# Reshaping a minibinder against a Secretin/TonB short N-terminal domain

The target is a Secretin/TonB short N-terminal domain-containing protein from a Deltaproteobacteria bacterium, and the sequence used may represent just one domain of it.

Target sequence: MLPLALLTTFLAAPPSKTVSLELVDAPITHALTLIAEVGDLQLVMGDDVKGTVTVSLVDVAWEDAFNAVLLTHGLVAVPVGELTVVKPAS

The site centres on a target strand, Thr54 to Val58, and a helix bearing Asp64, Ala68, Val69, Leu71 and Thr72. Target loops add Val24, Asp25, Asp59 and Val60 at the margins.

Starting design: MEPELLEEVPVEGGRVRIYLSPSGYSLFVQQIDDEGNPMPVLVAIGPILYKDPAKESPEERKLAIKELKRKALEAIKAAIKAEKEENQ

Predicted structure:
């Protein structure tokens, strides 16, 4: 049984702000920026964050949308102070 | 937290994987190639449930996931088609 300290990872509190968005063959940095604005994140992305994405988001918590786009391109987001740094996972 | 893989199915236009989001409130559907590598087409659809977790039943959650899965599969087929038309 998982310790109680991990209680917030399943069926967590109602989702935060939601996002609905359709992009076709758009730069992934554009998609991430739009979703981050909903979540009030200050993004930092290097020029090694490249590629495009076709995405349809329907009434999705901004965190889920952001993570889904990151996973499509093997990216991770790391908090550094007030910034969120997006970079390749490896 | 990593997404939970629920199933992998063929659809018109390709193959897709259906995931439960780490929050448990959304489904992701990701297009994959024949080798199982992710392609740049995905759908995310929610909410599965917005109800108070203390009041949610397992049966209601299972039905909600089934309903959203059907909608997500239709949406990913449309997204795959749109991406192909843009790149053709």
């Amino acid at each position: 049984m998982l310790p109680l300290a991990l209680l917030t990872t399943f069926l967590a509190a109602p989702p935060s702000k939601t996002v609905s968005l359709e992009l076709v063959d758009a730069p992934i940095t554009h998609a991430l920026t739009l979703i981050a604005e909903v979540g009030d994140l200050q993004l930092v992305m290097g020029d090694d964050v490249k590629g495009t994405v076709t995405v349809s988001l329907v009434d999705v918590a901004w965190e889920d949308a952001f993570n889904a786009v990151l996973l499509t391109h093997g990216l991770v987001a790391v908090p550094v102070g007030e910034l969120t740094v997006v970079k390749p996972a490896s | 937290m990593e997404p939970e893989l629920l199933e992998e199915v063929p659809v018109e236009g390709g193959r897709v994987r259906i995931y439960l989001s780490p929050s448990g409130y959304s489904l992701f559907v990701q297009q994959i190639d024949d080798e199982g590598n992710p392609m740049p087409v995905l759908v995310a659809i929610g909410p599965i449930l917005y109800k108070d977790p203390a009041k949610e039943s397992p049966e209601e959650r299972k039905l909600a996931i089934k309903e959203l899965k059907r909608k997500a599969l239709e949406a990913i087929k449309a997204a795959i088609k749109a991406e192909k038309e843009e790149n053709q």

This 88-residue minibinder pairs its fourth strand with the target strand through backbone hydrogen bonds. Its third strand faces the target helix, while its own helix reaches target Val24 and Asp25. All structures and changes in binding described here are computed predictions, with no measurement behind them. Each variant is built on the baseline, the best design so far, and compared with it.

## E83Q

With E83Q, in the binder helix, predicted binding is improved. Glu83 rests against target Thr54 with its negative charge close to target Asp25. Glutamine keeps the packing and adds a hydrogen bond to Thr54, probably also relieving the repulsion. Binder Pro53 gains contact with target Ala12 too, and this variant becomes the baseline.

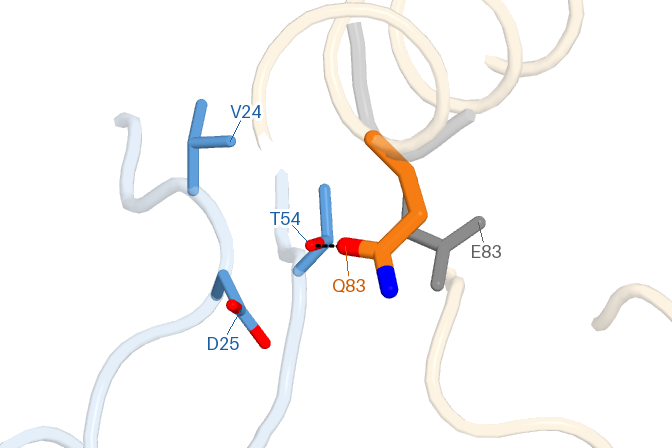
E83Q beside target Val24, Asp25 and Thr54, with the old side chain in gray, the new one in orange and target residues in blue. The close-ups each come from a single predicted structure, whose polar contacts are dashed; the text counts only contacts that most of the models share.

## S26F/P40W

S26F/P40W comes out far behind in the prediction and is dropped. In the baseline, binder Ser26 hydrogen-bonds to target Asp64, and the backbone of binder Pro40 bonds to target Thr54. Large aromatics may crowd these loop positions, but the variant has no reliable pose to check that against.

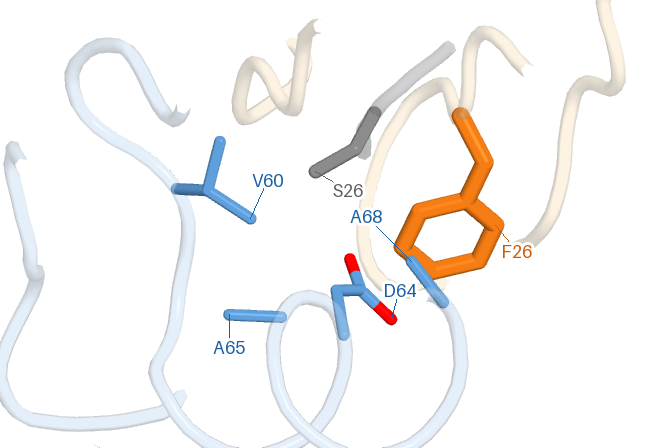
S26F near target Val60, Asp64, Ala65 and Ala68, with the variant overlaid on the earlier design's pose.

## A44V/Q83Y

Predicted binding is sharply reduced by A44V/Q83Y, so the baseline stays. On the binder's pairing strand, Val44 keeps alanine's backbone bonds and its contact with target Val60, and also reaches Leu57. Tyr83 still lies against target Thr54 but loses the hydrogen bond. Crowding at 44 or the missing bond could be responsible.

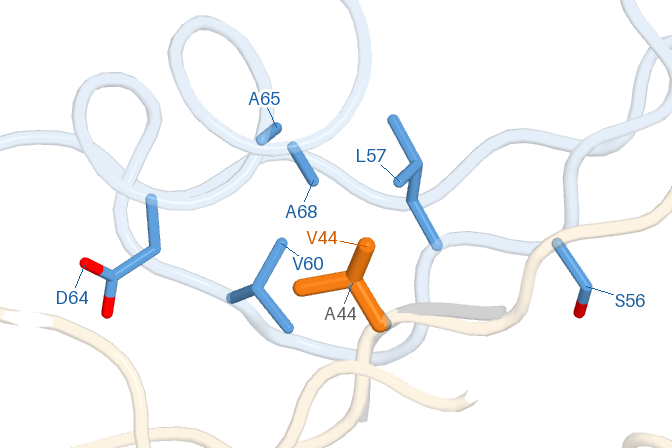
A44V among target Ser56, Leu57, Val60, Asp64, Ala65 and Ala68.

## K51F/Q83L

K51F/Q83L falls far behind in the prediction and is set aside. Binder Lys51, in a loop, only grazes target Ala12, whereas Gln83 makes a side-chain hydrogen bond to target Thr54 that leucine cannot. With no dependable placement for the variant, that explanation remains tentative.

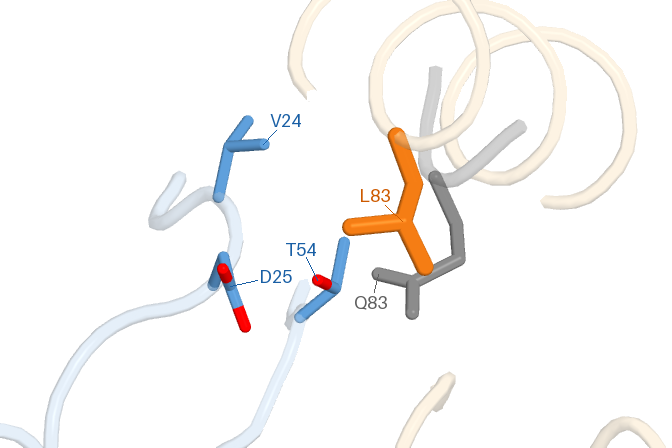
Q83L near target Val24, Asp25 and Thr54.

## S21A/E86A

S21A/E86A comes out ahead in the prediction and is carried forward. Binder loop residue Ser21 gives up its hydrogen bond to target Asp64, binder Phe28 loses contact with the same aspartate, and helix residue 86 goes from packing against target Val24 to brushing it. Those losses do not explain a gain. Removing another negative charge near target Asp25 might, though neither swap is tried alone.

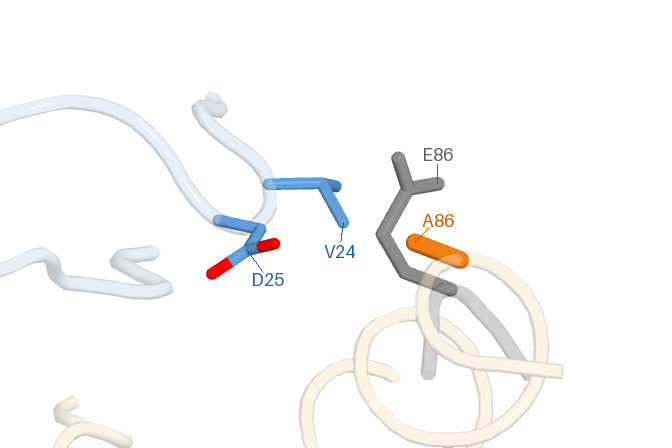
E86A next to target Val24 and Asp25.

## V41H/I45T

For V41H/I45T, predicted binding is greatly reduced, and neither swap is kept. Binder Val41 and Ile45 sit on the pairing strand, against target Thr54 and Val58 respectively. More polar replacements plausibly weaken this nonpolar packing, but no trustworthy pose emerges.

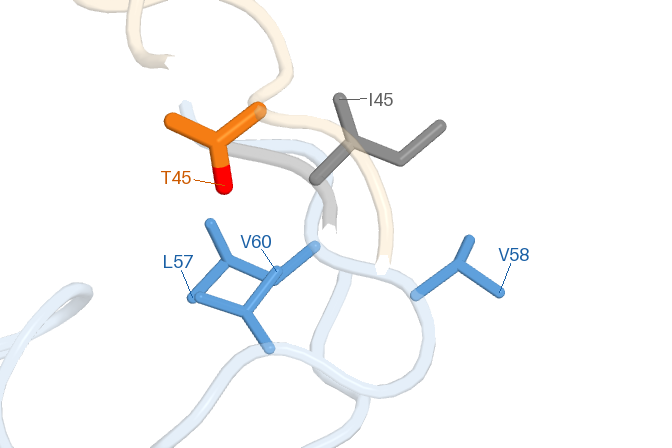
I45T beside target Leu57, Val58 and Val60.

## I45M/P53V

I45M/P53V improves predicted binding and becomes the baseline. Like isoleucine, binder Met45 lies against target Val58, offering a flexible hydrophobic chain. Loop residue 53 goes from a glancing contact with target Ala12 to nothing consistent, while binder Ala86 settles against target Asp25. These small shifts leave the source of the gain unclear.

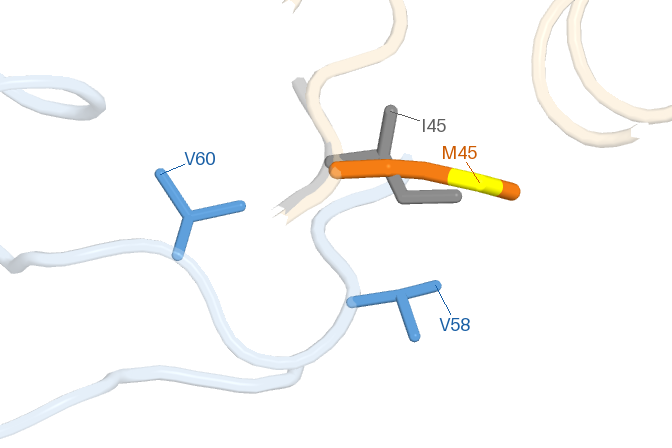
I45M with target Val58 and Val60.

## Y25R/F28L/Q30F

Y25R/F28L/Q30F moves ahead in the prediction, and all three swaps are retained. On the binder's third strand, Gln30 touches and hydrogen-bonds to target Thr72, whereas Phe30 spreads across Ala68, Leu71 and Thr72. The smaller Leu28 keeps contact with Ala68, perhaps leaving room for the new ring. Binder loop residue 25 stays peripheral, skimming target Pro15 instead of Asp64.

Elsewhere, binder Gln83 gains a hydrogen bond to target Asp25, and binder Pro3 leaves target Leu71. Broader hydrophobic cover of the target helix is an attractive explanation, but no swap can be credited separately.

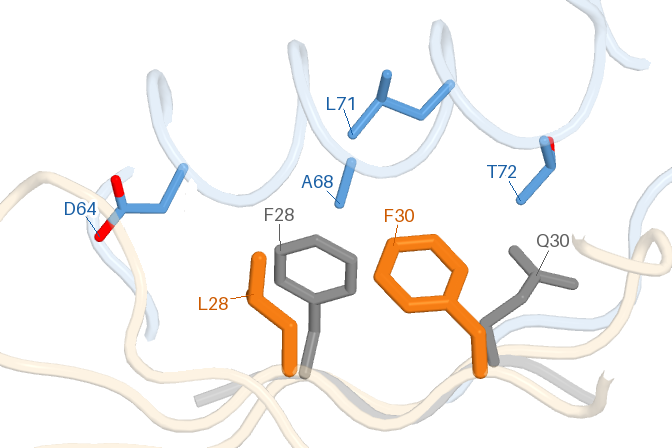
Q30F and F28L facing target Asp64, Ala68, Leu71 and Thr72.

## P22I/A44I

P22I/A44I lands far behind in the prediction and is discarded. Binder loop residue 22 loses its faint contact with target Asp64. Ile44 keeps the backbone bonds and reaches beyond target Val60 to Leu57 and Ala68. Binder Leu42 loses target Thr72, while binder Pro38 picks it up and Pro3 returns to Leu71, suggesting that the extra bulk shifts the fit.

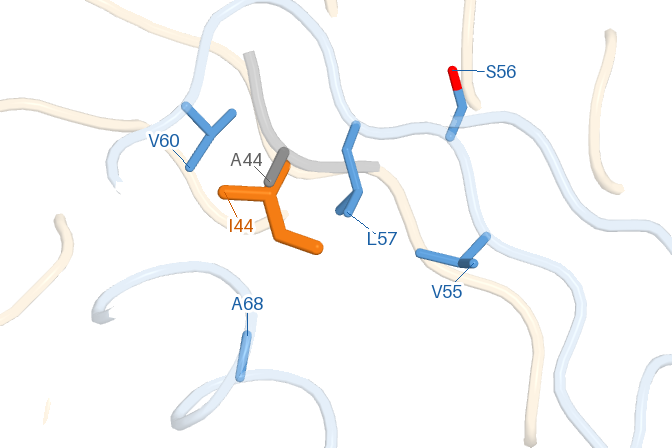
A44I amid target Val55, Ser56, Leu57, Val60 and Ala68.

## S26P/V41M

Predicted binding drops steeply with S26P/V41M, leaving the baseline in place. Binder Ser26 now only skirts target Val60, Ala61 and Asp64, and binder Val41 rests on Thr54. Proline could distort the loop, or methionine could suit the strand less well than valine. The modelled pose is too uncertain to say.

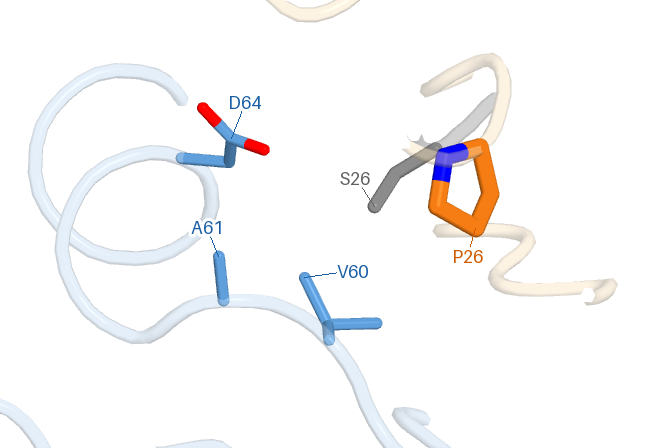
S26P near target Val60, Ala61 and Asp64.

## G46E

G46E alone leaves predicted binding much reduced and is rejected. This binder residue, just past the pairing strand, keeps its backbone bond to target Val58, but the new side chain presses against target Asp59. Neighbouring carboxylates probably repel, and the turn may also need glycine's backbone freedom.

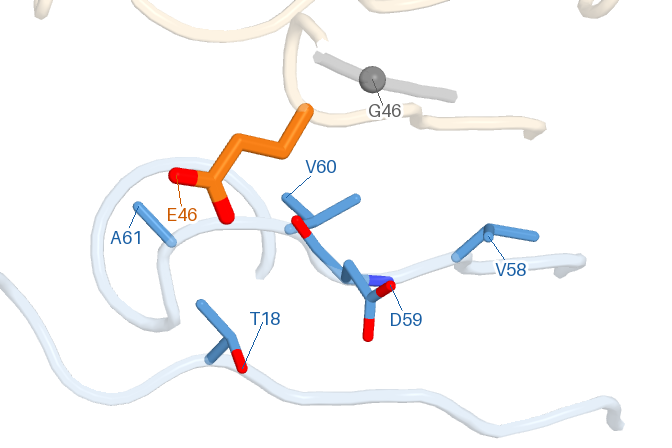
G46E with target Thr18, Val58, Asp59, Val60 and Ala61.

## Q83M

The single swap Q83M comes out far behind in the prediction, so glutamine stays. Methionine still packs against target Thr54, but the hydrogen bonds to Thr54 and Asp25 disappear. Binder Leu42 also loses target Thr72, and binder Ala86 loses Asp25. Since the side chains are similar in size and both neutral, the amide itself appears to matter.

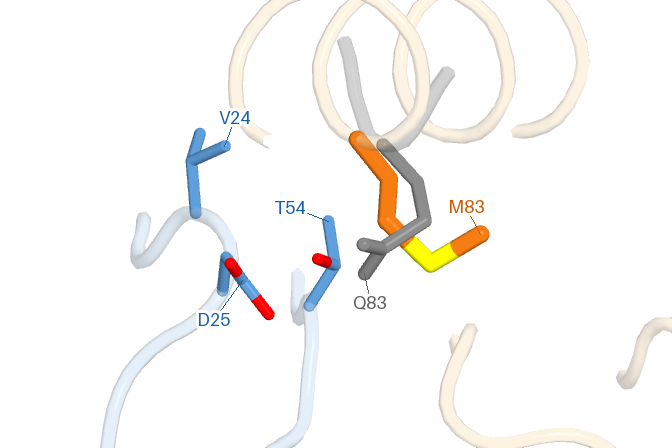
Q83M beside target Val24, Asp25 and Thr54.

## L42Y/A79Q/A82S

With L42Y/A79Q/A82S, predicted binding is heavily reduced, and the baseline holds. Binder Tyr42 keeps leucine's backbone bonds and its contacts with target Val55, Ala68 and Val69, but trades Thr72 for Val53. In the binder helix, Gln79 goes from alanine's light touch on target Thr54 to packing along Thr54 to Ser56 and bonding to the Val55 backbone. Ser82 loosens the contact with target Val24, and binder Ala86 leaves Asp25. The new contacts may reflect crowding more than a good fit.

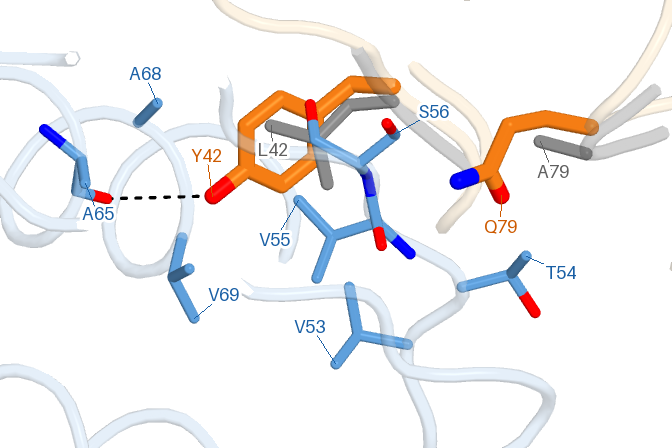
L42Y and A79Q with target Val53, Thr54, Val55, Ser56, Ala65, Ala68 and Val69.

## L42Y/V43I

L42Y/V43I trails far behind in the prediction and is not kept. Binder Leu42 normally sits between the target's strand and helix, while Val43 scarcely meets target Ser56. No convincing pose is found. A second setback with Tyr42 suggests that the ring is too large, although it never appears alone.

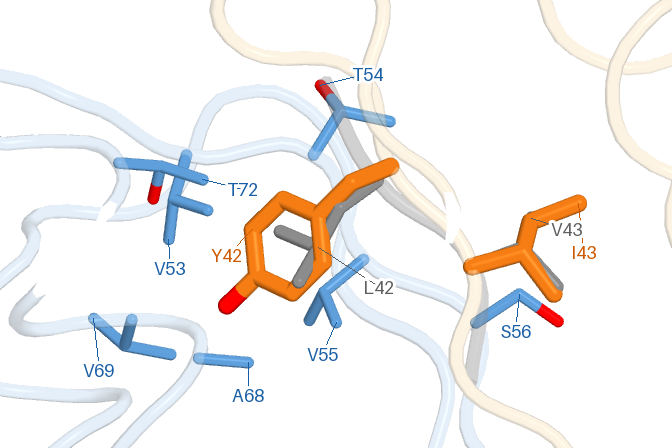
L42Y and V43I with target Val53, Thr54, Val55, Ser56, Ala68, Val69 and Thr72.

## F30V/A44Q

F30V/A44Q greatly reduces predicted binding and is dropped. Valine is unlikely to span target Ala68, Leu71 and Thr72 as binder Phe30 does, and Gln44 brings a long polar chain to where alanine meets target Val60. Both are inferences, since the variant cannot be placed reliably.

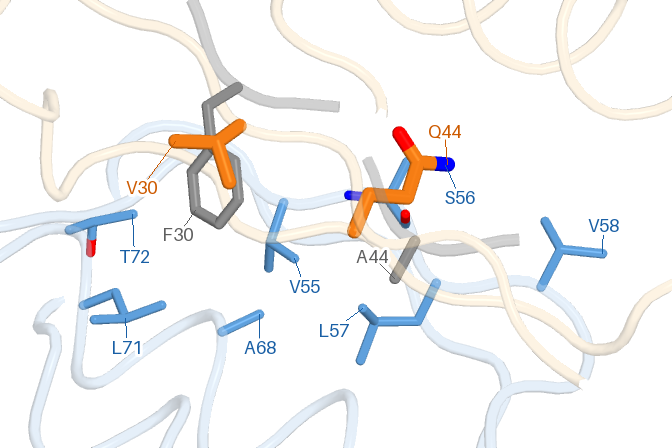
A44Q and F30V, overlaid on the earlier design's pose, with target Val55, Ser56, Leu57, Val58, Ala68, Leu71 and Thr72.

## L28F/V43Q/G46A

The prediction puts L28F/V43Q/G46A far behind, and the baseline is unchanged. Binder Phe28, tolerated earlier against target Ala68, now has Phe30 as a neighbour. Gln43 puts a polar group on the pairing strand near target Ser56, and Ala46 replaces the glycine bonded to target Val58. Without a credible pose, the cause stays unresolved.

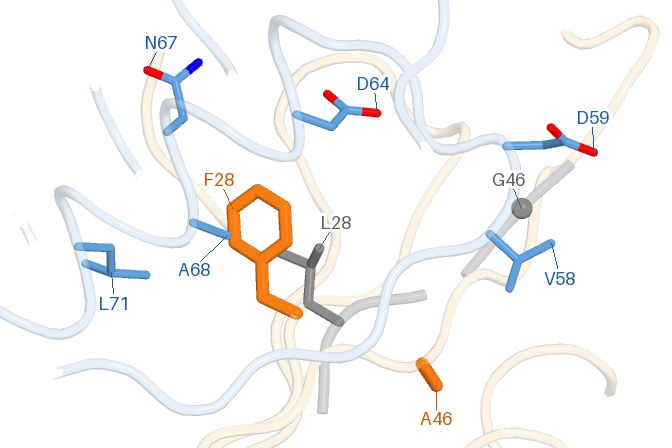
L28F and G46A with target Val58, Asp59, Asp64, Asn67, Ala68 and Leu71.

## L42M

L42M leaves predicted binding essentially unchanged, so leucine remains. Binder Met42 reproduces the backbone bonds to target Thr54 and Ser56 and the packing against Val55, Ala68, Val69 and Thr72. This pocket seems to accept either medium-sized hydrophobic chain.

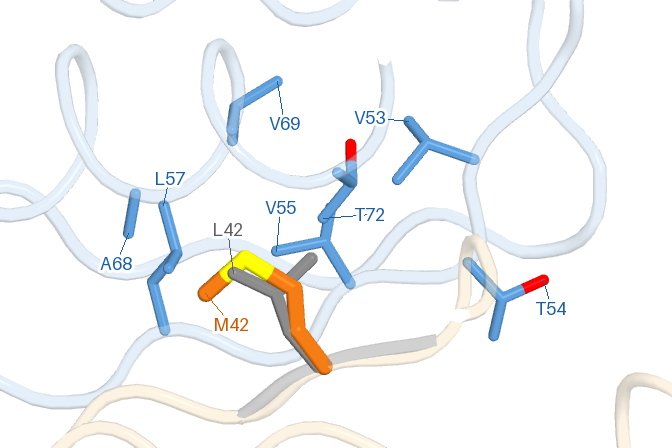
L42M surrounded by target Val53, Thr54, Val55, Leu57, Ala68, Val69 and Thr72.

## A44M/A86K

A44M/A86K comes out far behind in the prediction and is set aside. Binder Met44 extends past target Val60 to Leu57, Asp64, Ala65 and Ala68. Binder Lys86 adds packing and a backbone hydrogen bond at target Val24 while still touching Asp25. However, binder Phe30 loses target Ala68 and Leu71, and Leu42 loses Val69. Methionine may be wedging the binder off the target helix, though lysine's share is unknown.

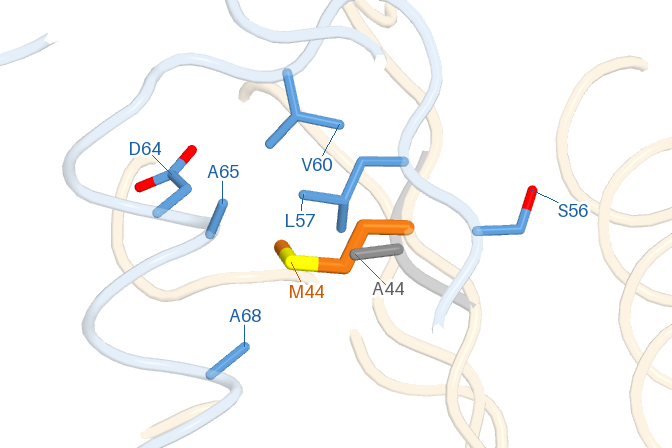
A44M among target Ser56, Leu57, Val60, Asp64, Ala65 and Ala68.

## The best design

The best design is the baseline reached with Y25R/F28L/Q30F, which also carries E83Q, S21A/E86A and I45M/P53V. Its predicted binding is greatly improved over the start, and its interface is modelled with confidence.

Final design: MEPELLEEVPVEGGRVRIYLAPSGRSLLVFQIDDEGNPMPVLVAMGPILYKDVAKESPEERKLAIKELKRKALEAIKAAIKAQKEANQ

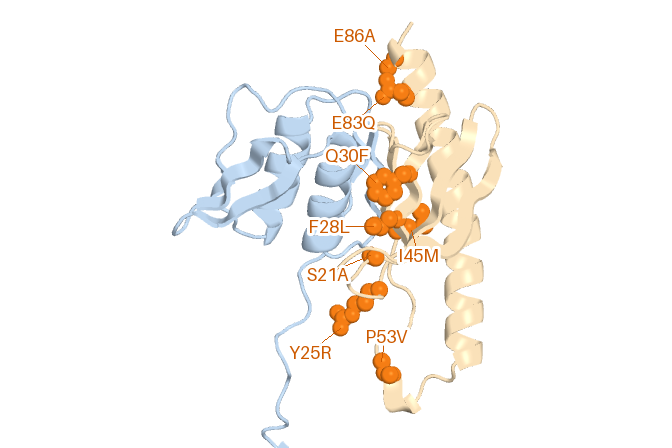
The whole final complex, with the target in pale blue, the binder in pale orange and side chains that differ from the start as orange spheres.

## What this target wants

The predictions favor a binder strand whose residues 40, 42, 44 and 46 pair with the backbone of target Thr54, Ser56 and Val58. Along it they favor leucine or methionine at 42, a small alanine at 44 and glycine at 46, with nonpolar Val41 and Met45 against target Thr54 and Val58. Every variant with a larger residue at 44 or tyrosine at 42 falls far behind, though always alongside other swaps.

Against the target helix, the favored combination is binder Leu28 and Phe30 over Ala68, Leu71 and Thr72, with binder Ser23 hydrogen-bonding to Asp64. On the binder helix, the clearest preference is glutamine at 83, a neutral amide that bonds to target Asp25 and Thr54, flanked by Ala82 and Ala86 against target Val24 and Asp25.

The predictions argue against acidic side chains beside target Asp25 or Asp59, hydrophobic replacements for Gln83, and bulk that adds contacts while unseating binder Phe30 or Leu42.